# A Minibinder against a Lachnospiraceae Plasmid Recombination Protein

The target was a plasmid recombination protein from Lachnospiraceae, shown here as what may be a single domain.

Target sequence: MAVKTISFPKGRGHLTHNNRDFICNNVVPERTAWNRIYIQEPLKDAYEKCFGQALRDYNSAQKRKDRKKDDYLKEIENSGNKEKTFYENIVQIGKKTDTPVADENGVMTEEAKAAIEVLDRYAKTFQERNPNLYLFNCVMHLDEATPHLHIDYIPVAHGYKNGMKTRNSLTKAFQQMGFAKAVSRKQNETV

Starting binder, the first baseline: MDEDEVTIEVTEKELAALAVLFDGRTDKVDAERAERRIQDLLSRQNFKSEKAREFFFKFFSIR

Co-folded model of the target and the binder:
């Protein structure tokens, strides 16, 4: 009975690498056309979709000009280490030794096809499974040794009473999706 | 070395169950069967940390 791994390599969050605007050493250029792009949206456009109205509503309610927010994406970038502007999960099925994308003749392997089916369905259903994680960039790489996904998302939490009604918060986004172990990062750090 | 990669092992039957679990058009009965198989898979794993365990449950959308 064959056994495969499912692994989550460290995501670097380099959208230009993920989208092949820049080619790394491990890429087989002849196979880049095999890659599958599920969504490819600039981060700035994604922030407008997720938070633009909440920002405008917040600003229209501010009587003082110095309390208005100019650029929410920039605010998150400058927030210290509280939240990242987006998060990346990398998902790989198999290893180079048991699930290579292509054989020595450059033909896609059967092992890769099986892994690709799972990854493809995972990518296509990601947004409906995760209503509080806005998927703005997602690609399957088939031009490296082993099939894998890059999944780039923004956590979106709703229902705030003060300030912007919708905000970037990873902990709150998971809590609003019903995860029982979604605890504040502050609480985890104090324990 | 800090190893950030989180890994589990799956059989071919478990991989097929994942394909069913992640299919948005899967019959409810088949989806429940697939979810039970994946829950059994996760119960057998020796996770390195609570954070790793939480990651896999979130990845499989098991609350």
């Amino acid at each position: 009975m064959a056994v495969k791994t499912i692994s989550f390599p460290k995501g670097r969050g380099h959208l230009t690498h993920n989208n092949r605007d820049f080619i790394c050493n491990n890429v087989v250029p002849e196979r880049t056309a095999w890659n599958r792009i599920y969504i490819q949206e600039p981060l700035k456009d994604a922030y407008e979709k997720c938070f633009g109205q909440a920002l405008r509503d917040y600003n229209s309610a501010q009587k003082r000009k110095d309390r208005k927010k100019d650029d929410y994406l920039k605010e998150i970038e400058n927030s210290g280490n509280k939240e990242k502007t987006f998060y990346e999960n990398i998902v790989q099925i198999g290893k180079k030794t048991d699930t290579p994308v292509a054989d020595e003749n450059g033909v896609m392997t059967e092992e890769a096809k099986a892994a690709i089916e799972v990854l493809d369905r995972y990518a296509k259903t990601f947004q409906e499974r995760n209503p509080n994680l806005y998927l703005f960039n997602c690609v399957m790489h088939l031009d490296e040794a082993t099939p894998h996904l890059h999944i780039d998302y923004i956590p979106v939490a709703h229902g705030y009473k003060n300030g912007m009604k919708t905000r970037n918060s990873l902990t709150k986004a998971f809590q609003q999706m019903g995860f029982a172990k979604a605890v504040s990062r502050k609480q985890n750090e104090t324990v | 070395m800090d190893e950030d990669e989180v890994t589990i092992e799956v059989t071919e039957k478990e991989l097929a169950a994942l394909a069913v679990l992640f299919d948005g058009r899967t019959d409810k009965v088949d989806a429940e069967r697939a979810e039970r198989r994946i829950q059994d898979l996760l119960s057998r794993q020796n996770f390195k940390s609570e954070k790793a365990r939480e990651f896999f449950f979130k990845f499989f959308s098991i609350r």

The structures and binding effects reported here, however plausible, are computed predictions, not measurements.

## 1. Round 1: Leu15→Asp

Leu15 sat on the binder's first helix, where it packed against the target's Ile93 and Val118. The mutation put a short, negatively charged side chain there. The variant was predicted to bind worse, and the baseline stayed as it was. The model gave no trustworthy placement for Asp15, so its contacts could not be read. A likely reason is that a charged group is poorly suited to a contact made with two hydrophobic target residues.

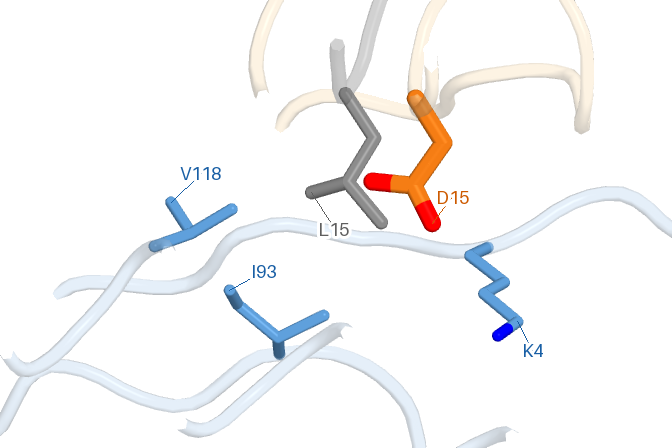
Close-up of Leu15→Asp, with the old side chain in gray, the new one in orange and the target's Lys4, Ile93 and Val118 in blue. Throughout, dashed lines are the polar contacts of just the one model drawn; the text goes by what most predictions agree on, which may be fewer bonds.

## 2. Round 2: Ala19→Glu and Phe60→Asp

Two mutations came together. Ala19, on the first helix, packed on the target's Arg121 and hydrogen-bonded to it through its own backbone. Phe60, on the third helix, had no steady target contact. The double mutant was predicted to bind worse and was set aside. Neither new residue was placed with confidence, and the pair cannot be separated. A negative charge near Arg121 would not be expected to hurt in itself, so the contacts leave this result unexplained.

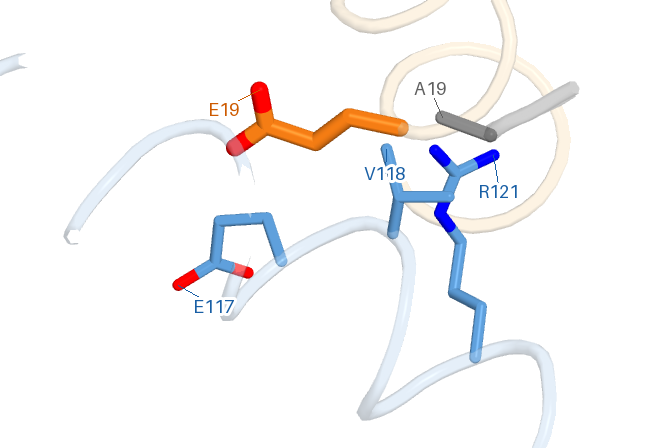
Close-up of Ala19→Glu beside the target's Glu117, Val118 and Arg121.

## 3. Round 3: Lys58→Arg and Phe59→Ser

Both mutations fell on the third helix. Lys58 packed on the target's Phe174 and Phe179. Its neighbor Phe59 packed on the target's Phe8, Val91 and Tyr122, and its backbone hydrogen-bonded to Tyr122. Together the changes were predicted to bind worse, so the baseline was kept. No reliable pose emerged for either residue. Serine is much smaller than phenylalanine and is polar, so it probably could not fill the same hydrophobic contact, but this round alone could not assign the loss to one mutation.

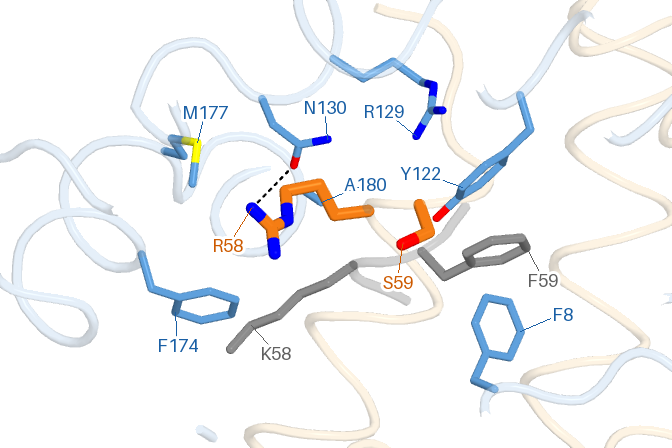
Close-up of Lys58→Arg and Phe59→Ser, with target residues including Phe8, Tyr122, Phe174 and Met177.

## 4. Round 4: Lys58→Arg

Here the mutation at position 58 was tested alone, with Phe59 intact. Lys58 still packed on the target's Phe174 and Phe179. The single mutant was predicted to bind far better and became the new baseline. Arg58 packed on the same two phenylalanines, so the list of contacts does not account for the gain. One plausible inference is that arginine's broad, flat charged group suits aromatic rings better than lysine's compact one. The result also suggests that the loss in round 3 came from Phe59→Ser.

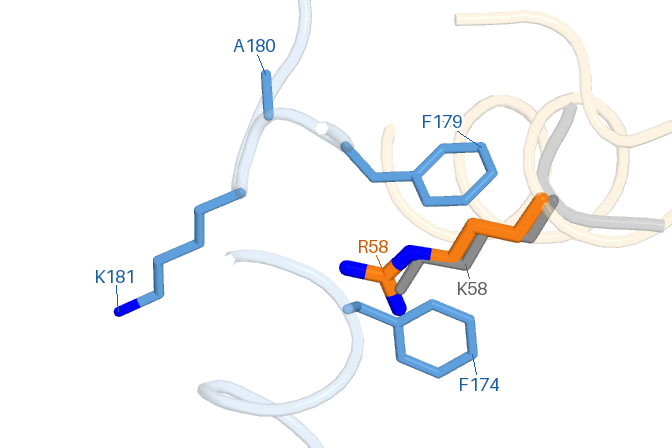
Close-up of Lys58→Arg near the target's Phe174, Phe179, Ala180 and Lys181.

## 5. Round 5: Phe59→Gly and Ile62→Arg

Phe59 kept its packing on the target's Phe8, Val91 and Tyr122, along with its backbone hydrogen bond to Tyr122. Ile62, in the loop after the third helix, only grazed the target's Phe179. With both mutations, the design was predicted to bind far worse, and the baseline did not change. Neither replacement had a dependable pose. Glycine has no side chain with which to replace the ring, which probably contributed, though the share owed to Arg62 is unknown.

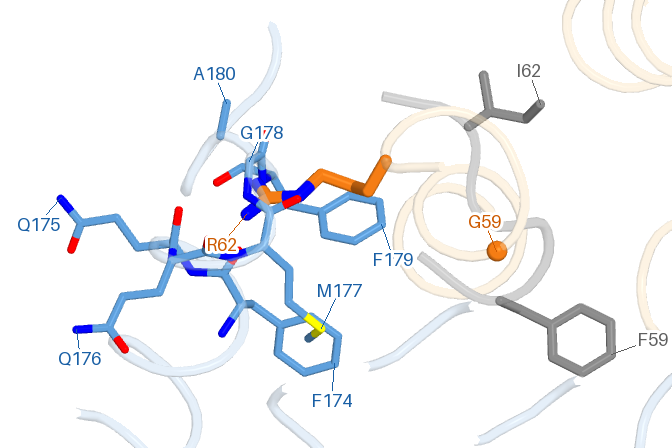
Close-up of Phe59→Gly and Ile62→Arg, the variant laid onto the earlier design's pose, with target residues including Phe174, Met177 and Phe179.

## 6. Round 6: Ala19→Met

In the baseline, Ala19 made a backbone hydrogen bond to the target's Arg121. Methionine put a much longer side chain at this position. The variant was predicted to bind worse and was not carried forward. Met19 did gain packing on the target's Glu117, Val118 and Arg121, but the hydrogen bond was no longer seen, and the binder's Leu15 lost its contact with the target's Ile93. The added bulk may have disturbed the fit of the helix, costing more than the new packing returned.

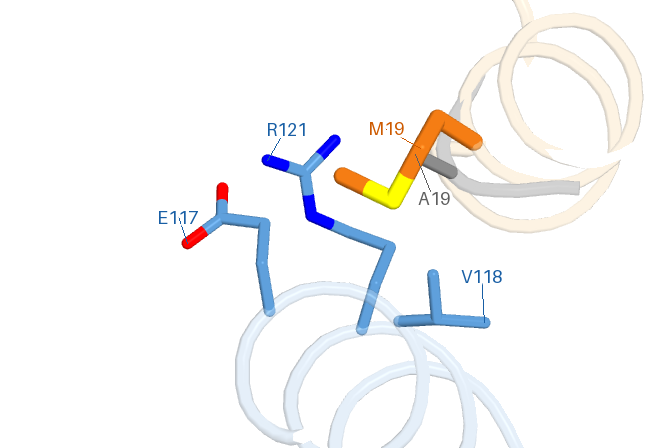
Close-up of Ala19→Met with the target's Glu117, Val118 and Arg121.

## 7. Round 7: Ser61→Leu

Ser61 lay in the loop just past the third helix and hydrogen-bonded to the target's Arg129. Leucine is larger and hydrophobic. This mutant was predicted to bind far worse, leaving the baseline in place. Leu61 could not be positioned reliably. Its side chain cannot form hydrogen bonds, so it was probably a poor partner for a charged arginine.

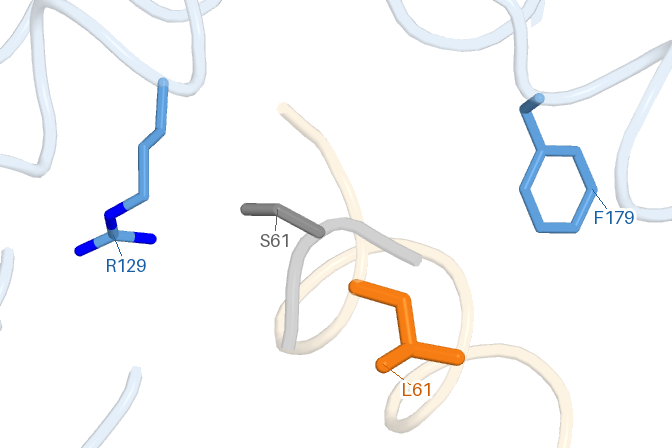
Close-up of Ser61→Leu near the target's Arg129 and Phe179.

## 8. Round 8: Asp23→Tyr and Arg63→Ile

Asp23, in the loop after the first helix, packed on the target's Arg121 and formed a salt bridge with it. Arg63, at the binder's C-terminus, used its side chain to hydrogen-bond to the backbone of the target's Met177 and also packed on Phe179. The double mutant was predicted to bind far worse and was dropped. Neither new side chain had a well-defined pose. Both mutations removed a charge that had been making a polar contact, a likely source of the loss, but their effects could not be told apart.

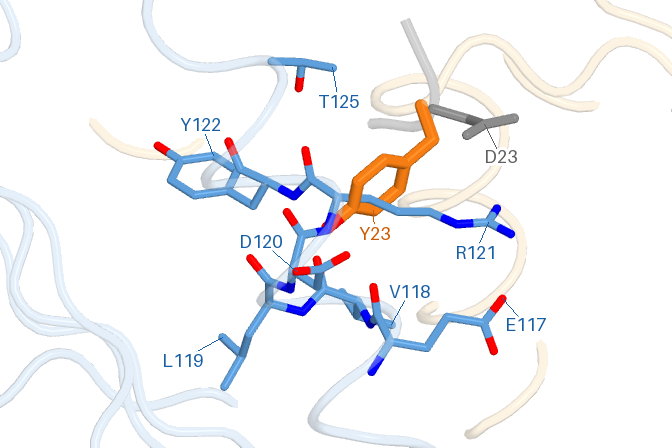
Close-up of Asp23→Tyr, the variant laid onto the earlier design's pose, with target residues including Val118, Arg121, Tyr122 and Thr125.

## 9. Round 9: Glu50→Asp

Glu50, on the third helix, had no steady contact with the target. Aspartate is one carbon shorter and carries the same negative charge. The two designs were predicted to bind about equally well, and the baseline was retained. Asp50 likewise made no lasting contact, which fits a conservative change at a position that contributes little directly.

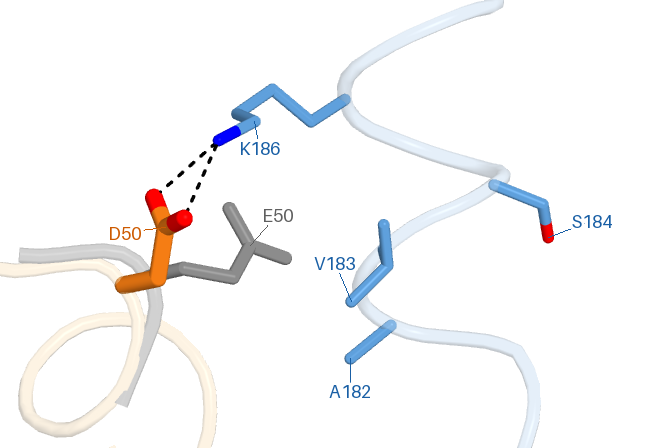
Close-up of Glu50→Asp, with the target's Ala182, Val183, Ser184 and Lys186.

## 10. Round 10: Phe56→Asn

Phe56 packed on the target's Phe8 from the third helix. Asparagine is smaller and polar. The mutant was predicted to bind far worse, so Phe56 remained in the baseline. The pose of Asn56 was too uncertain to interpret. A polar amide is probably a weak substitute for a hydrophobic side chain against a phenylalanine.

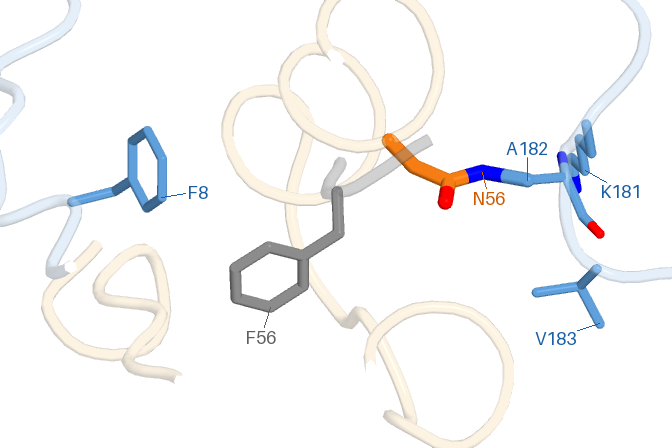
Close-up of Phe56→Asn near the target's Phe8, Lys181, Ala182 and Val183.

## 11. Round 11: Arg63→Trp

Arg63 still hydrogen-bonded through its side chain to the backbone of the target's Met177 and packed on Phe179. Tryptophan offered a large aromatic surface but no positive charge. It was predicted to bind far worse, and the baseline kept its arginine. No firm placement was found for Trp63. The loss suggests that aromatic surface alone could not stand in for arginine's charged, hydrogen-bonding group.

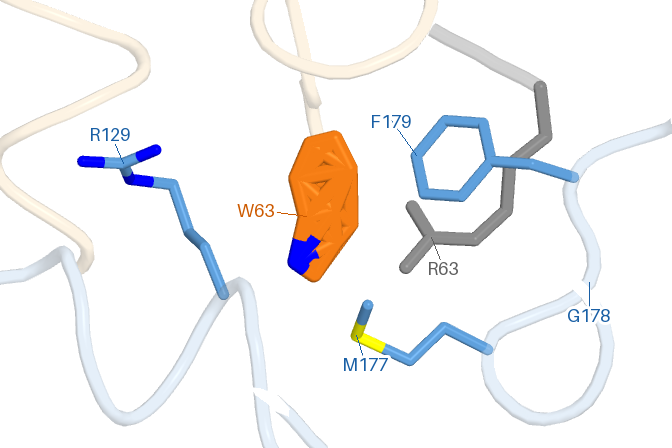
Close-up of Arg63→Trp, the variant laid onto the earlier design's pose, with the target's Arg129, Met177, Gly178 and Phe179.

## 12. Round 12: Ile8→Gln

Ile8 lay on the binder's first strand, paired backbone to backbone with the target's Ile6, and its side chain packed on that same residue. Glutamine was predicted to bind far worse here, and the mutation was not kept. The model was unsure where Gln8 belonged. Replacing a hydrophobic side chain with a polar one opposite an isoleucine is the likeliest problem.

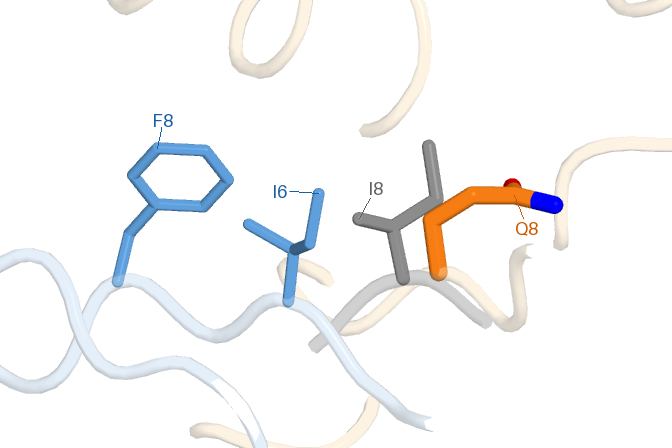
Close-up of Ile8→Gln with the target's Ile6 and Phe8.

## 13. Round 13: Phe56→Met

At position 56, phenylalanine still packed on the target's Phe8. Methionine is not aromatic, but it is hydrophobic and flexible. The variant was predicted to bind better and became the new baseline. Met56 also packed on Phe8, so the contact survived. Methionine's flexibility may have eased the fit, although the contacts do not show why it surpassed phenylalanine.

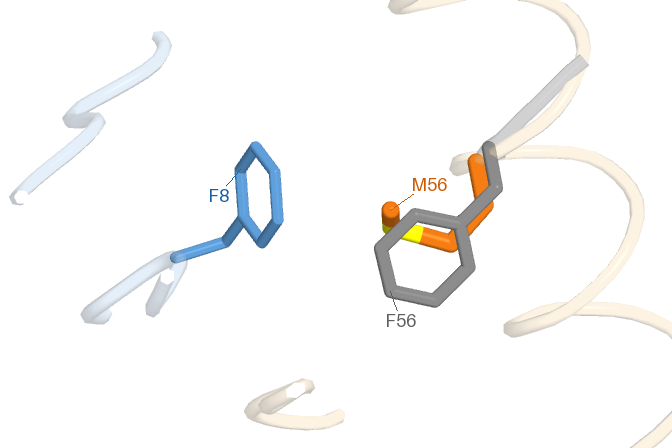
Close-up of Phe56→Met against the target's Phe8.

## 14. Round 14: Glu3→Ser

Glu3, in the loop before the first strand, came only marginally into contact with the target's Lys10. Serine is shorter and uncharged. The mutant was predicted to bind far worse, and the baseline stood. Ser3 had no steady contact. Losing a negative charge near a lysine could have hurt, but so slight a contact does not readily explain so large a drop.

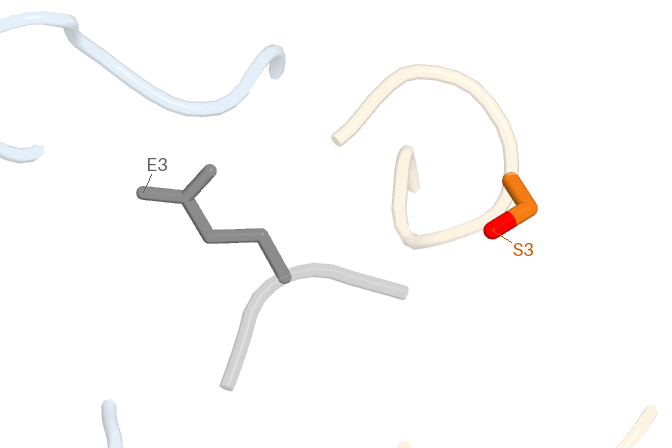
Close-up of Glu3→Ser, with the old binder laid onto the new pose and no target residue close enough to be drawn.

## 15. Round 15: Ile62→Leu

Ile62 made only a fleeting contact with the target's Phe179. Leucine has the same size and hydrophobic character, with a different branching pattern. Predicted binding was essentially unchanged, and the baseline kept Ile62. Leu62 touched Phe179 just as lightly, while the binder's Thr7 lost a hydrogen bond to the target's Ser7. Such similar side chains at the edge of the contact would be expected to behave alike.

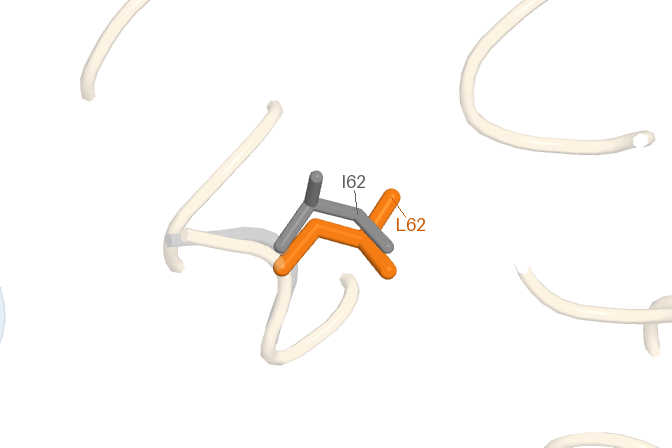
Close-up of Ile62→Leu, with no target residue close enough to be drawn.

## 16. Round 16: Phe22→Tyr and Phe60→Leu

Phe22, on the first helix, packed on the target's Val118, Arg121, Tyr122 and Arg129, and its backbone hydrogen-bonded to Thr125. Phe60, on the third helix, now packed on the target's Phe8. The pair was predicted to bind better and became the new baseline. Tyr22 kept its packing on Arg121, Tyr122 and Arg129 but lost the contacts with Val118 and Thr125, while Leu60 still packed on Phe8. Nearby, the binder's Phe59 shifted its packing from Val91 and Tyr122 toward Leu133. Both mutations preserved the general character of the side chain, aromatic at 22 and hydrophobic at 60, which may be why the main contacts held. The gain cannot be assigned to either one.

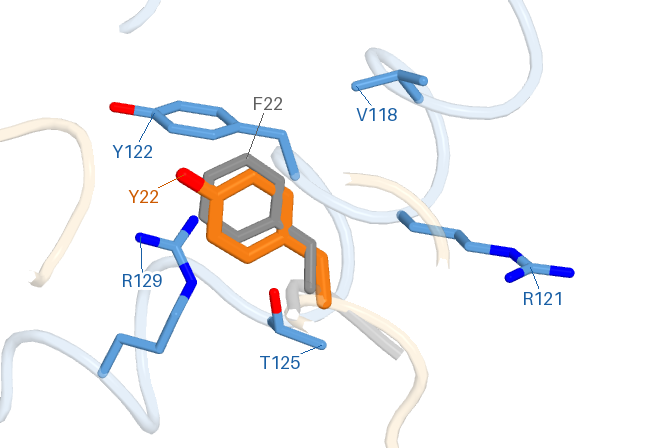
Close-up of Phe22→Tyr with the target's Val118, Arg121, Tyr122, Thr125 and Arg129.

## The final design

The baseline after round 16 was the best design overall. It carried Phe22→Tyr, Phe56→Met, Lys58→Arg and Phe60→Leu, and was predicted to bind far better than the starting binder.

Final binder: MDEDEVTIEVTEKELAALAVLYDGRTDKVDAERAERRIQDLLSRQNFKSEKAREFMFRFLSIR

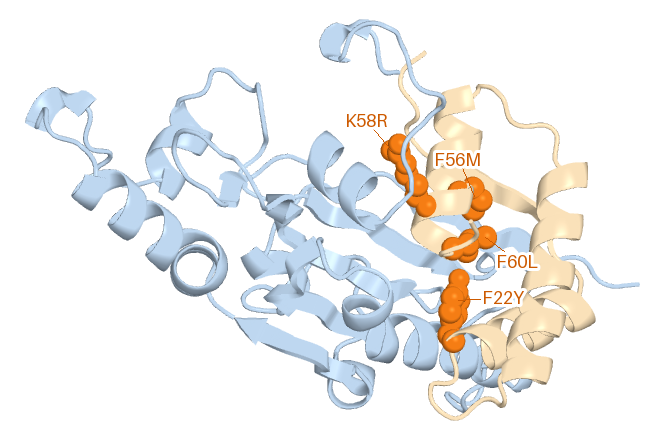
The whole final complex, with the target in pale blue, the binder in pale orange and the side chains that differ from the start as orange spheres.

## What this target wants from a binder

The predictions favored a binder whose first strand paired with the target's edge around Lys4, Ile6 and Phe8, with a hydrophobic residue at position 8. On the first helix, they favored a hydrophobic residue at 15 and a small one at 19, where methionine was worse despite its extra contacts. An aromatic residue at 22 kept the packing on the target's arginines.

The third helix supplied much of the rest. Position 56 needed a hydrophobic side chain, with methionine favored over phenylalanine and asparagine strongly disfavored. Arginine was favored at 58, beside the target's Phe174 and Phe179. Phe59 appeared to need its large ring, since both designs without it fared worse, though each carried a second mutation. Position 60 accepted leucine, and aspartate there appeared only in a losing pair.

Polar contacts mattered at the rim. The predictions favored keeping Ser61 near the target's Arg129 and Arg63 near Met177 and Phe179. Asp23, facing Arg121, probably belongs with them, but it was tested only in a pair. Glu3 was also worth keeping, for reasons the contacts left unclear. Conservative swaps at 50 and 62 made little difference. The changes to avoid were polar or charged residues in the hydrophobic contacts, extra bulk at 19, and the loss of polar or charged groups that met the target's own.